Nanobody swaps at the surface of a molybdopterin synthase subunit

The target is the molybdopterin synthase sulfur carrier subunit from Bacillaceae: MVKILFFAGLAEKTGKREMQIDEGTNWQVGQLRDWLQEQYPQAKSELSHSMIAVNEEYATKDEWINDQDVVAFIPPVSGG

The starting nanobody, numbered sequentially along its chain, is: EVQLVESGGGLVQPGGSLRLSCAASGRTSGTYFVGWYRQAPGKGRELVAGILVRSGSTGYADSVKGRFTISRDNAKNTLYLQMNSLRPEDTAVYYCAFLIRDPDDPDGAYDFYWGQGTLVTVSS

The two are predicted to dock like this:
């Protein structure tokens, strides 16, 4: 299972601070982001522009996600 | 409550350097991320540099990578931004931000706390 953390405005738009999914293991970070954009179309822009951390380290879209990883999305604050 | 006060902004010529400081006071336990953002006139606020607090991992916007260095002094509860090789496009109000879960609401979401900003003007 992969754990996902939503911060700030992402928590509001998704209605969740966190979720756990069976999907995402052996995906790249970009694949997980794309999947989340399909699940939460209302948060698509924020997800596209979020800084992403895997296990509390900055990650690129090409990094691989392992089982039990924690992936955090820190959204942009533009427009505020 | 958390209060953030930025300082160190000013007028500087292209190629010059400035060092910004952000003094944090109040309860900052539970901070996940600290960073510097900037807002140029007529534009949105963008991330410049950040630190993931537990790991110490740093990240930078592509536009500042190699020129700016973010650092933190935990003993003084102060965040710094060293800005070198400044360019006119770096002109903006710079904001310190802490992403914190309110210690009095441990079930609450993390949210951003902001300072008032410090103006950096890079002009020939």
């Amino acid at each position: 299972m992969v754990k996902i953390l939503f911060f700030a405005g992402l928590a509001e738009k998704t209605g969740k601070r966190e979720m756990q999914i069976d999907e995402g293991t052996n995906w790249q970070v970009g694949q997980l982001r794309d999947w989340l954009q399909e699940q939460y179309p209302q948060a698509k822009s924020e997800l596209s522009h979020s800084m992403i951390a895997v296990n509390e380290e900055y990650a690129t879209k090409d990094e691989w996600i392992n089982d039990q990883d924690v992936v955090a999305f820190i959204p942009p604050v533009s427009g505020g | 409550e958390v209060q953030l006060v930025e300082s160190g902004g000013g007028l500087v010529q292209p190629g010059g350097s400035l060092r910004l400081s952000c003094a944090a006071s109040g309860r900052t336990s539970g901070t996940y991320f600290v960073g510097w953002y900037r807002q140029a006139p007529g534009k949105g606020r963008e991330l410049v540099a950040g630190i993931l607090v537990r790991s110490g991992s740093t990240g930078y916007a592509d536009s500042v990578k190699g020129r700016f260095t973010i650092s933190r002094d935990n003993a003084k509860n102060t965040l710094y931004l060293q800005m070198n090789s400044l360019r006119p496009e770096d002109t903006a109000v710079y904001y310190c931000a802490f992403l914190i879960r309110d210690p009095d609401d441990p079930d609450g979401a993390y949210d951003f706390y902001w300072g008032q900003g410090t103006l950096v003007t890079v002009s020939s």

All structures and binding effects described here come from computation, and none has been measured in a laboratory.

Round 1. The swaps are S57->R/F112->Y. In the binder's CDR2, S57 rests against target E57 and Y58 and hydrogen bonds to the Y58 backbone, while F112 in CDR3 covers target A8 and V77. The pair is predicted to be harmful, and the starting design remains the parent sequence. The variant cannot be placed reliably on the target. A hydroxyl may be unwelcome beside those nonpolar residues, but either swap could be responsible.

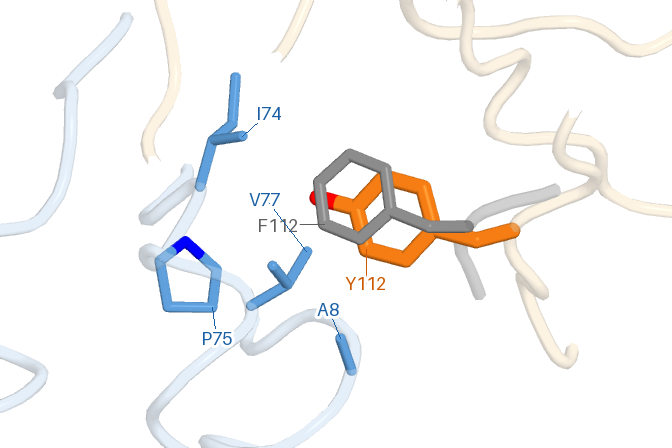
F112->Y is shown with the old side chain in gray, the new one in orange, and target A8, I74, P75 and V77 in blue. Only one of the repeated predictions is pictured each time, with dashes for its possible hydrogen bonds; the discussion ignores those that don't recur across predictions.

Round 2. Y32->I/S57->R combines the arginine with a change in CDR1, where Y32 lies against target F7, E56, A72 and I74. This variant scores far below the parent sequence. Its position on the target is uncertain. A short, branched isoleucine probably cannot span the patch that the ring covers, though the arginine may contribute.

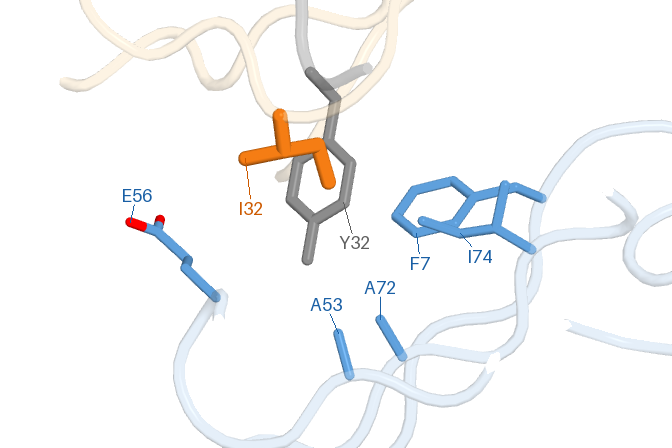
Y32->I is shown with target F7, A53, E56, A72 and I74.

Round 3. Y32->F/G108->E removes the hydroxyl from that ring and replaces a CDR3 glycine whose backbone hydrogen bonds to target R17. The variant is predicted to bind more weakly. No dependable complex emerges, so the cost could lie in the missing hydroxyl, in a loop that needs glycine's flexibility, or in both.

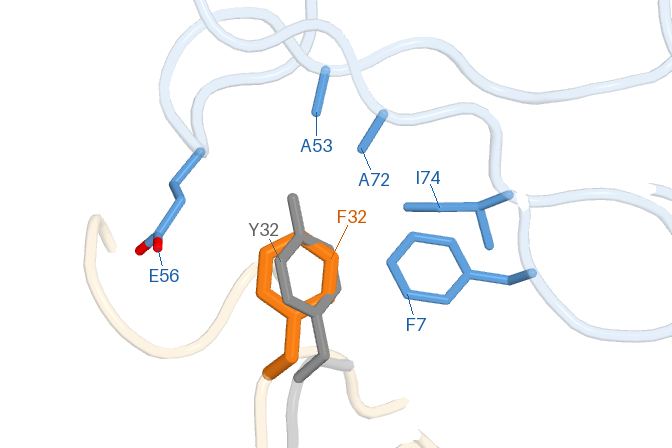
Y32->F is shown beside target F7, A53, E56, A72 and I74.

Round 4. S57->K replaces only the serine that touches target E57 and Y58 and bonds to the Y58 backbone. The swap is predicted to be harmless but no better, and the parent sequence stays. Lysine touches the same residues without the hydrogen bond, and binder S55 now leans on target E56. No salt bridge appears, so a nearby glutamate does not guarantee a reward for positive charge.

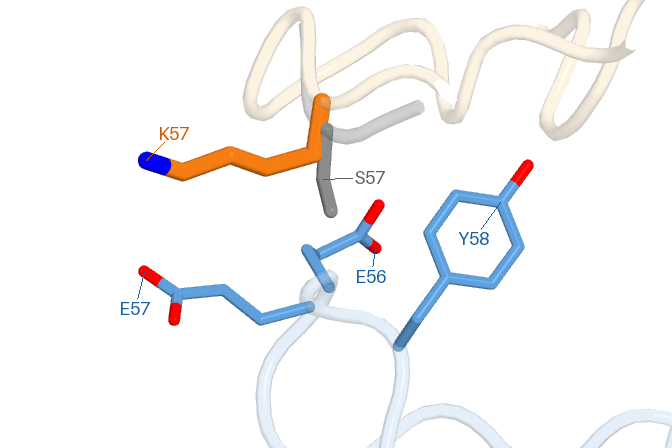
S57->K is shown with target E56, E57 and Y58.

Round 5. L52->K/R54->K alters CDR2, where L52 nestles among target A53, E56, E57 and Y58, and R54 forms a salt bridge with E56. Binding is predicted to be much weaker. The model finds no settled arrangement. Putting a charge in the leucine's enclosed spot is a plausible cause, and lysine may also reproduce the arginine's bridge poorly.

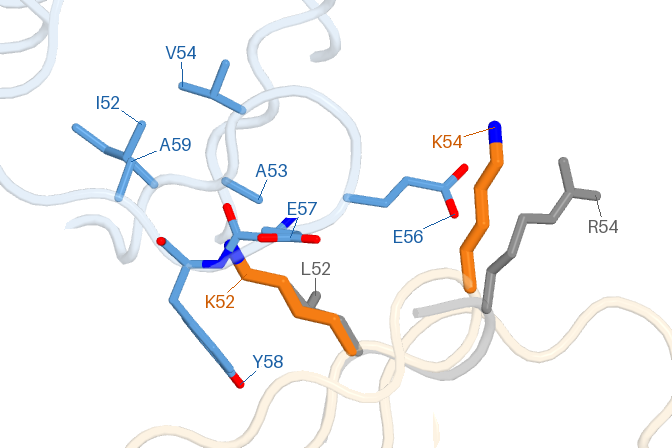
L52->K/R54->K is overlaid on the parent's pose near target A53, E56, E57 and Y58.

Round 6. L52->V/L99->P changes the same leucine and another in CDR3 that contacts target F7 and I74. The result scores below the parent sequence, and its docking is unclear. Both swaps shorten a hydrophobic side chain, and proline also constrains the backbone, so lost packing or a distorted loop could explain it.

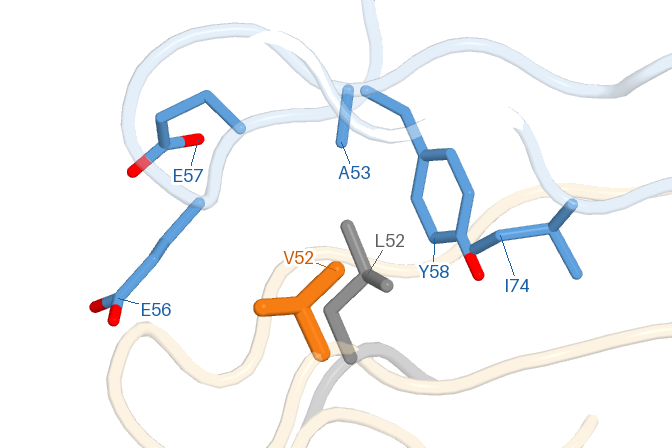
L52->V is shown among target A53, E56, E57, Y58 and I74.

Round 7. S55->T/F112->W replaces a CDR2 serine that hydrogen bonds to the backbone of target E56, along with the ring over target A8 and V77. The variant scores about level with the parent sequence and is not kept. Threonine retains the bond and adds contact with target E56 and E57. Tryptophan holds V77 but trades A8 for I74, and binder R101 no longer sits near the like-charged target R17. Both positions seem to have room for a larger side chain.

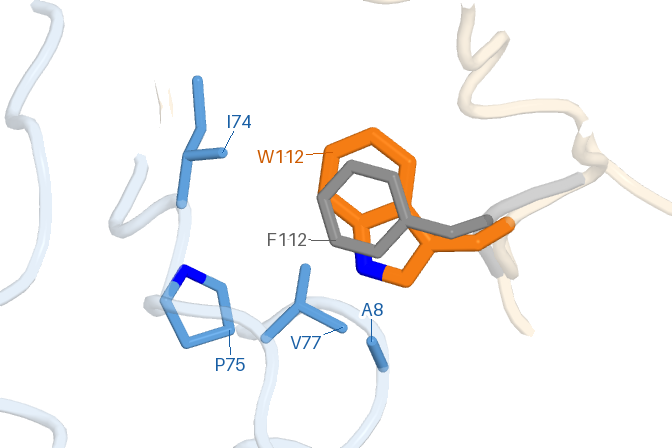
F112->W is shown with target A8, I74, P75 and V77.

Round 8. Y32->G strips away the side chain that meets target F7, E56, A72 and I74. On its own, this swap is predicted to be very harmful. The binder has no well-defined placement. The tyrosine probably anchors CDR1 on this largely hydrophobic patch, and glycine may loosen the loop as well.

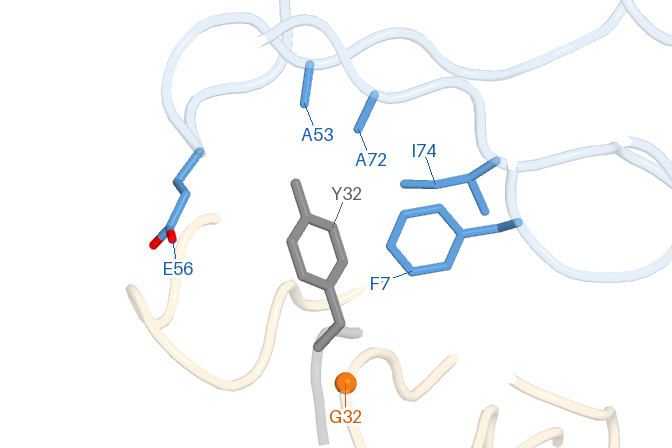
Y32->G is shown near target F7, A53, E56, A72 and I74.

Round 9. F112->I puts an aliphatic side chain in place of the ring on target A8 and V77. The variant is predicted to bind more weakly, and its geometry is unresolved. Since the tryptophan variant holds its ground, the site appears to favor a broad, flat surface over hydrophobicity alone.

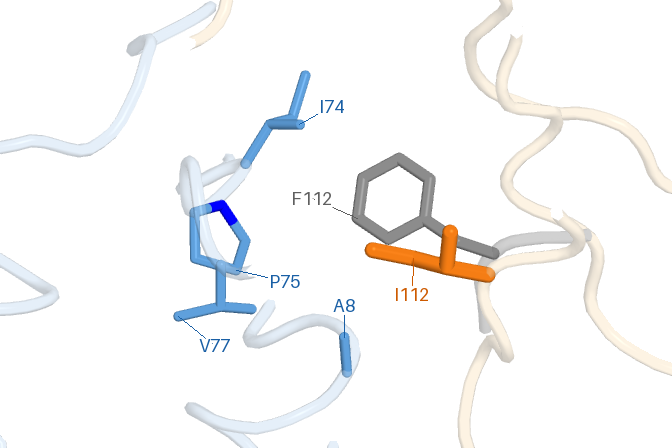
F112->I is shown beside target A8, I74, P75 and V77.

Round 10. F112->Q brings a polar amide to the same contact with target A8 and V77. It scores far below the parent sequence. No trustworthy structure is available, but glutamine gives up both the ring and its nonpolar character, which may be why it fares worse than isoleucine.

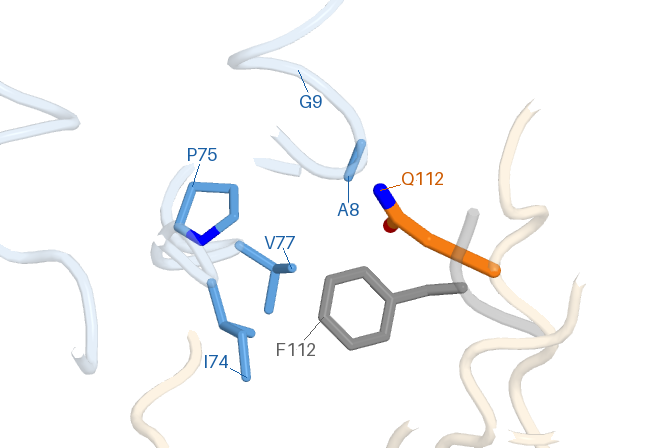
F112->Q is overlaid on the parent's pose near target A8, G9, I74, P75 and V77.

Round 11. S57->D/L99->M changes the serine beside target E57 and Y58 and the leucine against target F7 and I74. Together the swaps are predicted to be very harmful. The complex is too uncertain to inspect. A flexible methionine may fill the leucine's place poorly, but this pair cannot separate its effect from the aspartate's.

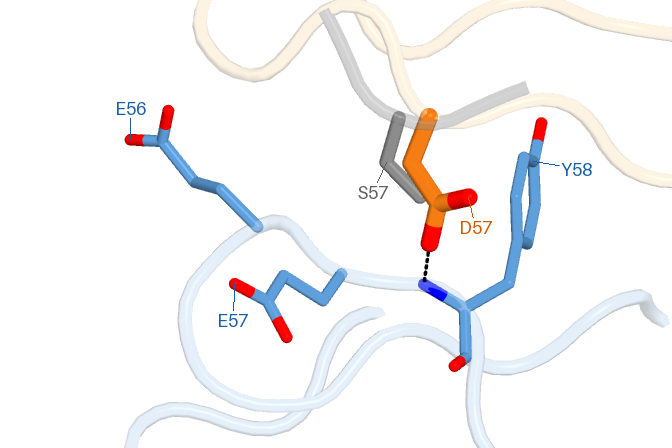
S57->D is shown with target E56, E57 and Y58.

Round 12. S57->F sets an aromatic ring where serine touches target E57 and bonds to the backbone of target Y58. Much weaker binding is predicted, with no clear docking mode. Lysine loses that bond at no apparent cost, so the likelier problem is a rigid, bulky ring that cannot bend out of the way.

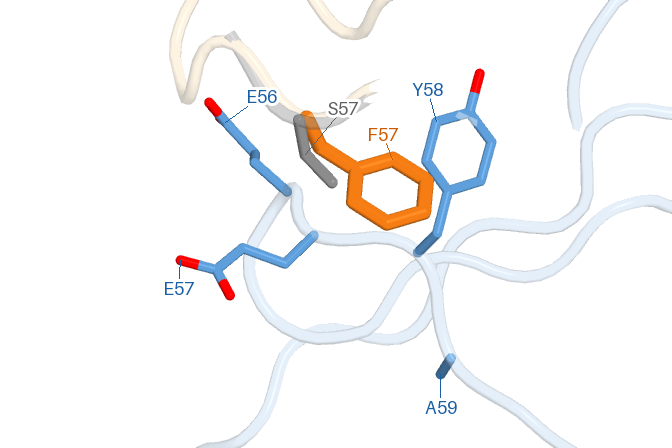
S57->F is overlaid on the parent's pose near target E56, E57, Y58 and A59.

Round 13. G50->L/A109->D replaces a CDR2 glycine whose backbone hydrogen bonds to target Y58 and a CDR3 alanine that touches target R17. The pair scores far below the parent sequence. The model cannot seat the variant with any certainty. Leucine may crowd the close approach to Y58, and any attraction between aspartate and R17 fails to rescue the pair.

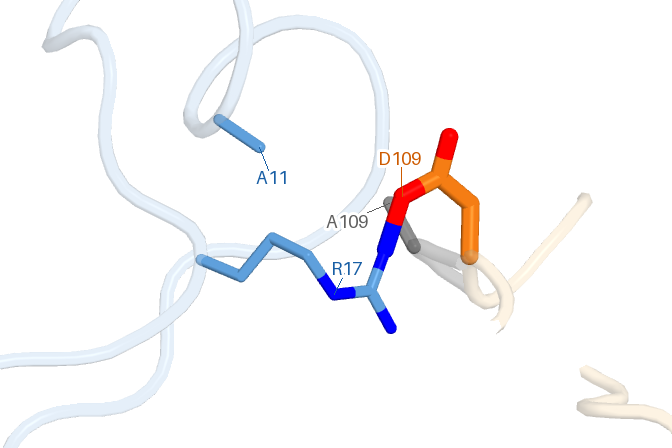
A109->D is shown with target A11 and R17.

Round 14. G30->S changes a CDR1 residue that has no lasting contact with the target. The swap is predicted to be helpful, and this variant becomes the parent sequence. Serine makes no steady contact either, and binder S57 loses its hydrogen bond to the target Y58 backbone. The contacts do not explain the gain, though serine might make the loop less floppy.

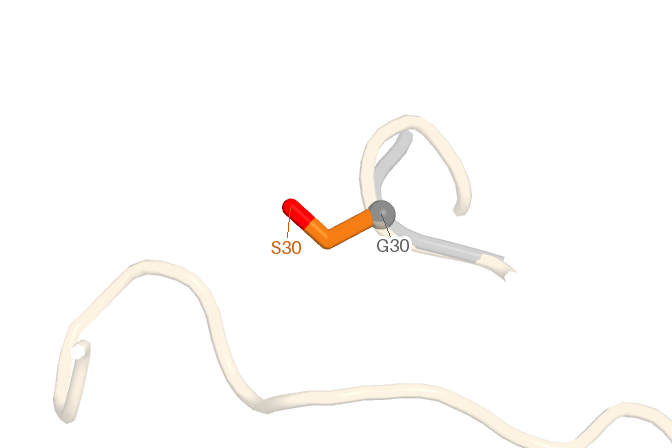
G30->S is shown with no target residue close enough to draw.

Round 15. Y32->W/Y110->F changes the tyrosine on target F7, E56, A72 and I74, and a CDR3 tyrosine that touches target F7 and forms a backbone-to-backbone hydrogen bond with A8. The variant is predicted to bind more weakly than the new parent sequence. F110 preserves its contacts, whereas W32 keeps F7, A72 and I74 but loses E56. That points tentatively to position 32, although neither swap is tested alone.

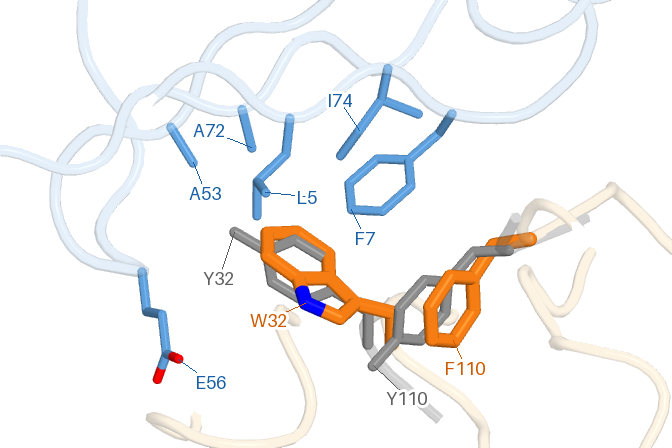
Y32->W/Y110->F is shown with target L5, F7, A53, E56, A72 and I74.

Round 16. Y32->A/G108->L cuts back the tyrosine on the target's F7 patch and enlarges a glycine that now only grazes target R17. This combination is predicted to be very harmful, and it yields no reliable model of the complex. The outcome resembles that of Y32->G, so losing the ring could be enough, whatever the leucine does.

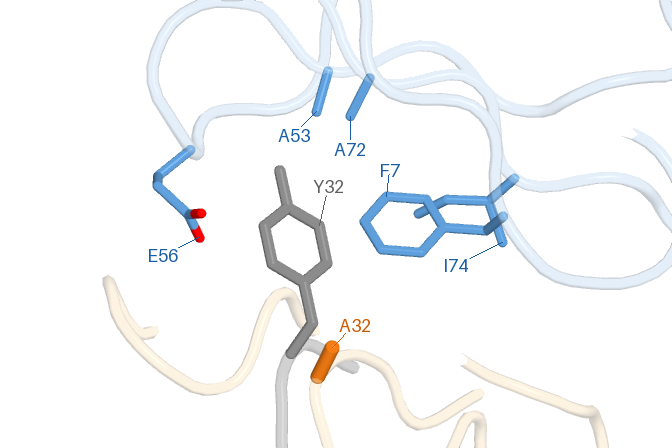
Y32->A is shown near target F7, A53, E56, A72 and I74.

Round 17. S55->I/S57->D replaces the serine bonded to the backbone of target E56 and the serine resting on target E57 and Y58. The variant is predicted to bind more tightly and becomes the parent sequence. I55 gives up the hydrogen bond and lies against target E56 and E57, while D57 keeps its neighbors and restores the bond to the Y58 backbone. Added packing and the recovered bond may share the credit. Aspartate can evidently sit beside this acidic loop, which suggests that the loss in round 11 comes from L99->M or from the different background.

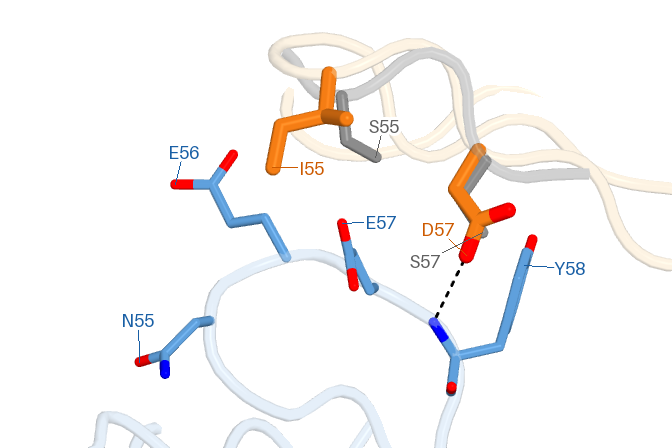
S55->I/S57->D is shown with target N55, E56, E57 and Y58.

Round 18. L52->F/D111->E enlarges the leucine among target A53, E56, E57 and Y58 and lengthens a CDR3 aspartate that touches target A8. The pair scores below the parent sequence. F52 reaches target M51 and I74 but leaves E57. Binder F112 also gains I74, while binder D57 no longer rests against Y58. E111 loses A8 and approaches the like-charged target E12. Repulsion or a displaced CDR2 may outweigh the added hydrophobic contact.

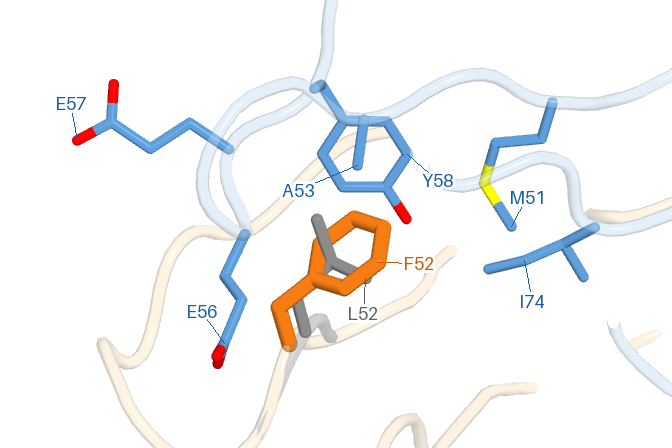
L52->F is shown among target M51, A53, E56, E57, Y58 and I74.

Round 19. F33->M/I100->Q replaces a CDR1 ring lying on target M51 and I74 and a CDR3 isoleucine with no steady target contact. The pair is predicted to be helpful and is kept. M33 only brushes target Y58 and I74, and Q100 makes no lasting contact. Elsewhere, framework Y37 hydrogen bonds to the backbone of target P75, framework R45 pairs backbones with target V77, and binder F112 reaches P75. In exchange, binder Y32 loses its contact with target I74, L52 with A53, and Y37 with the V77 side of the tail. The binder seems to shift toward a better grip on the target's C-terminal stretch, though neither swap can be credited alone.

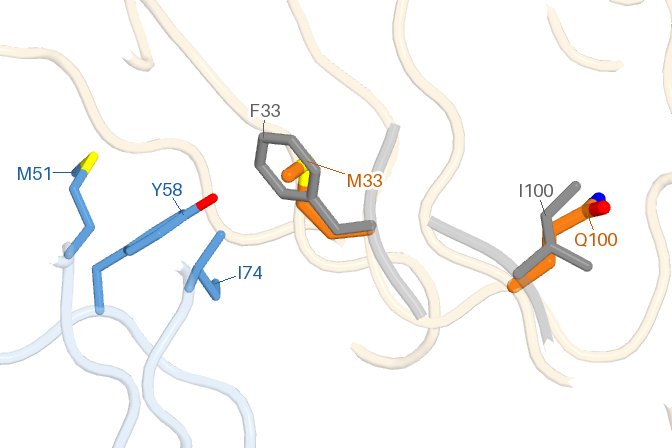
F33->M/I100->Q is shown with target M51, Y58 and I74.

The best design carries G30->S/F33->M/S55->I/S57->D/I100->Q. It is predicted to bind far more tightly than the starting nanobody, and its interface is modelled with confidence. Its sequence is: EVQLVESGGGLVQPGGSLRLSCAASGRTSSTYMVGWYRQAPGKGRELVAGILVRIGDTGYADSVKGRFTISRDNAKNTLYLQMNSLRPEDTAVYYCAFLQRDPDDPDGAYDFYWGQGTLVTVSS

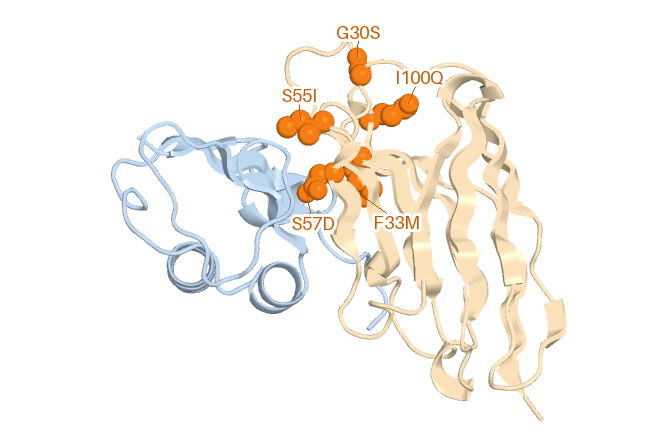
The final complex is shown with the target in pale blue, the binder in pale orange, and the side chains that differ from the start as orange spheres.

For this target, the predictions favor aromatic and aliphatic cover around its F7 and A8. Binder position 32 does best as tyrosine, reaching target F7, E56 and A72, with L99 and Y110 also against F7 and Y110 bonding to the A8 backbone. Position 112 needs a broad ring over target A8, P75 and V77, preferably phenylalanine and possibly tryptophan. Framework Y37, R45 and W114 hold the target's P75 to V77 stretch, and L47 covers target M51.

Along the target's E56 to Y58 loop, the favored binder keeps G50 for a close backbone approach, L52 for packing and R54 for the salt bridge, with isoleucine at 55 and aspartate at 57 as a pair. Fit and backbone hydrogen bonding seem to matter more here than added positive charge. The predictions argue against removing the ring at 32 or 112, against a polar amide at 112, and against a rigid ring at 57. Changes at 50, 52, 99 and 108 also deserve caution, although they appear only in paired swaps. Positions with little direct contact, such as 30, are still worth varying.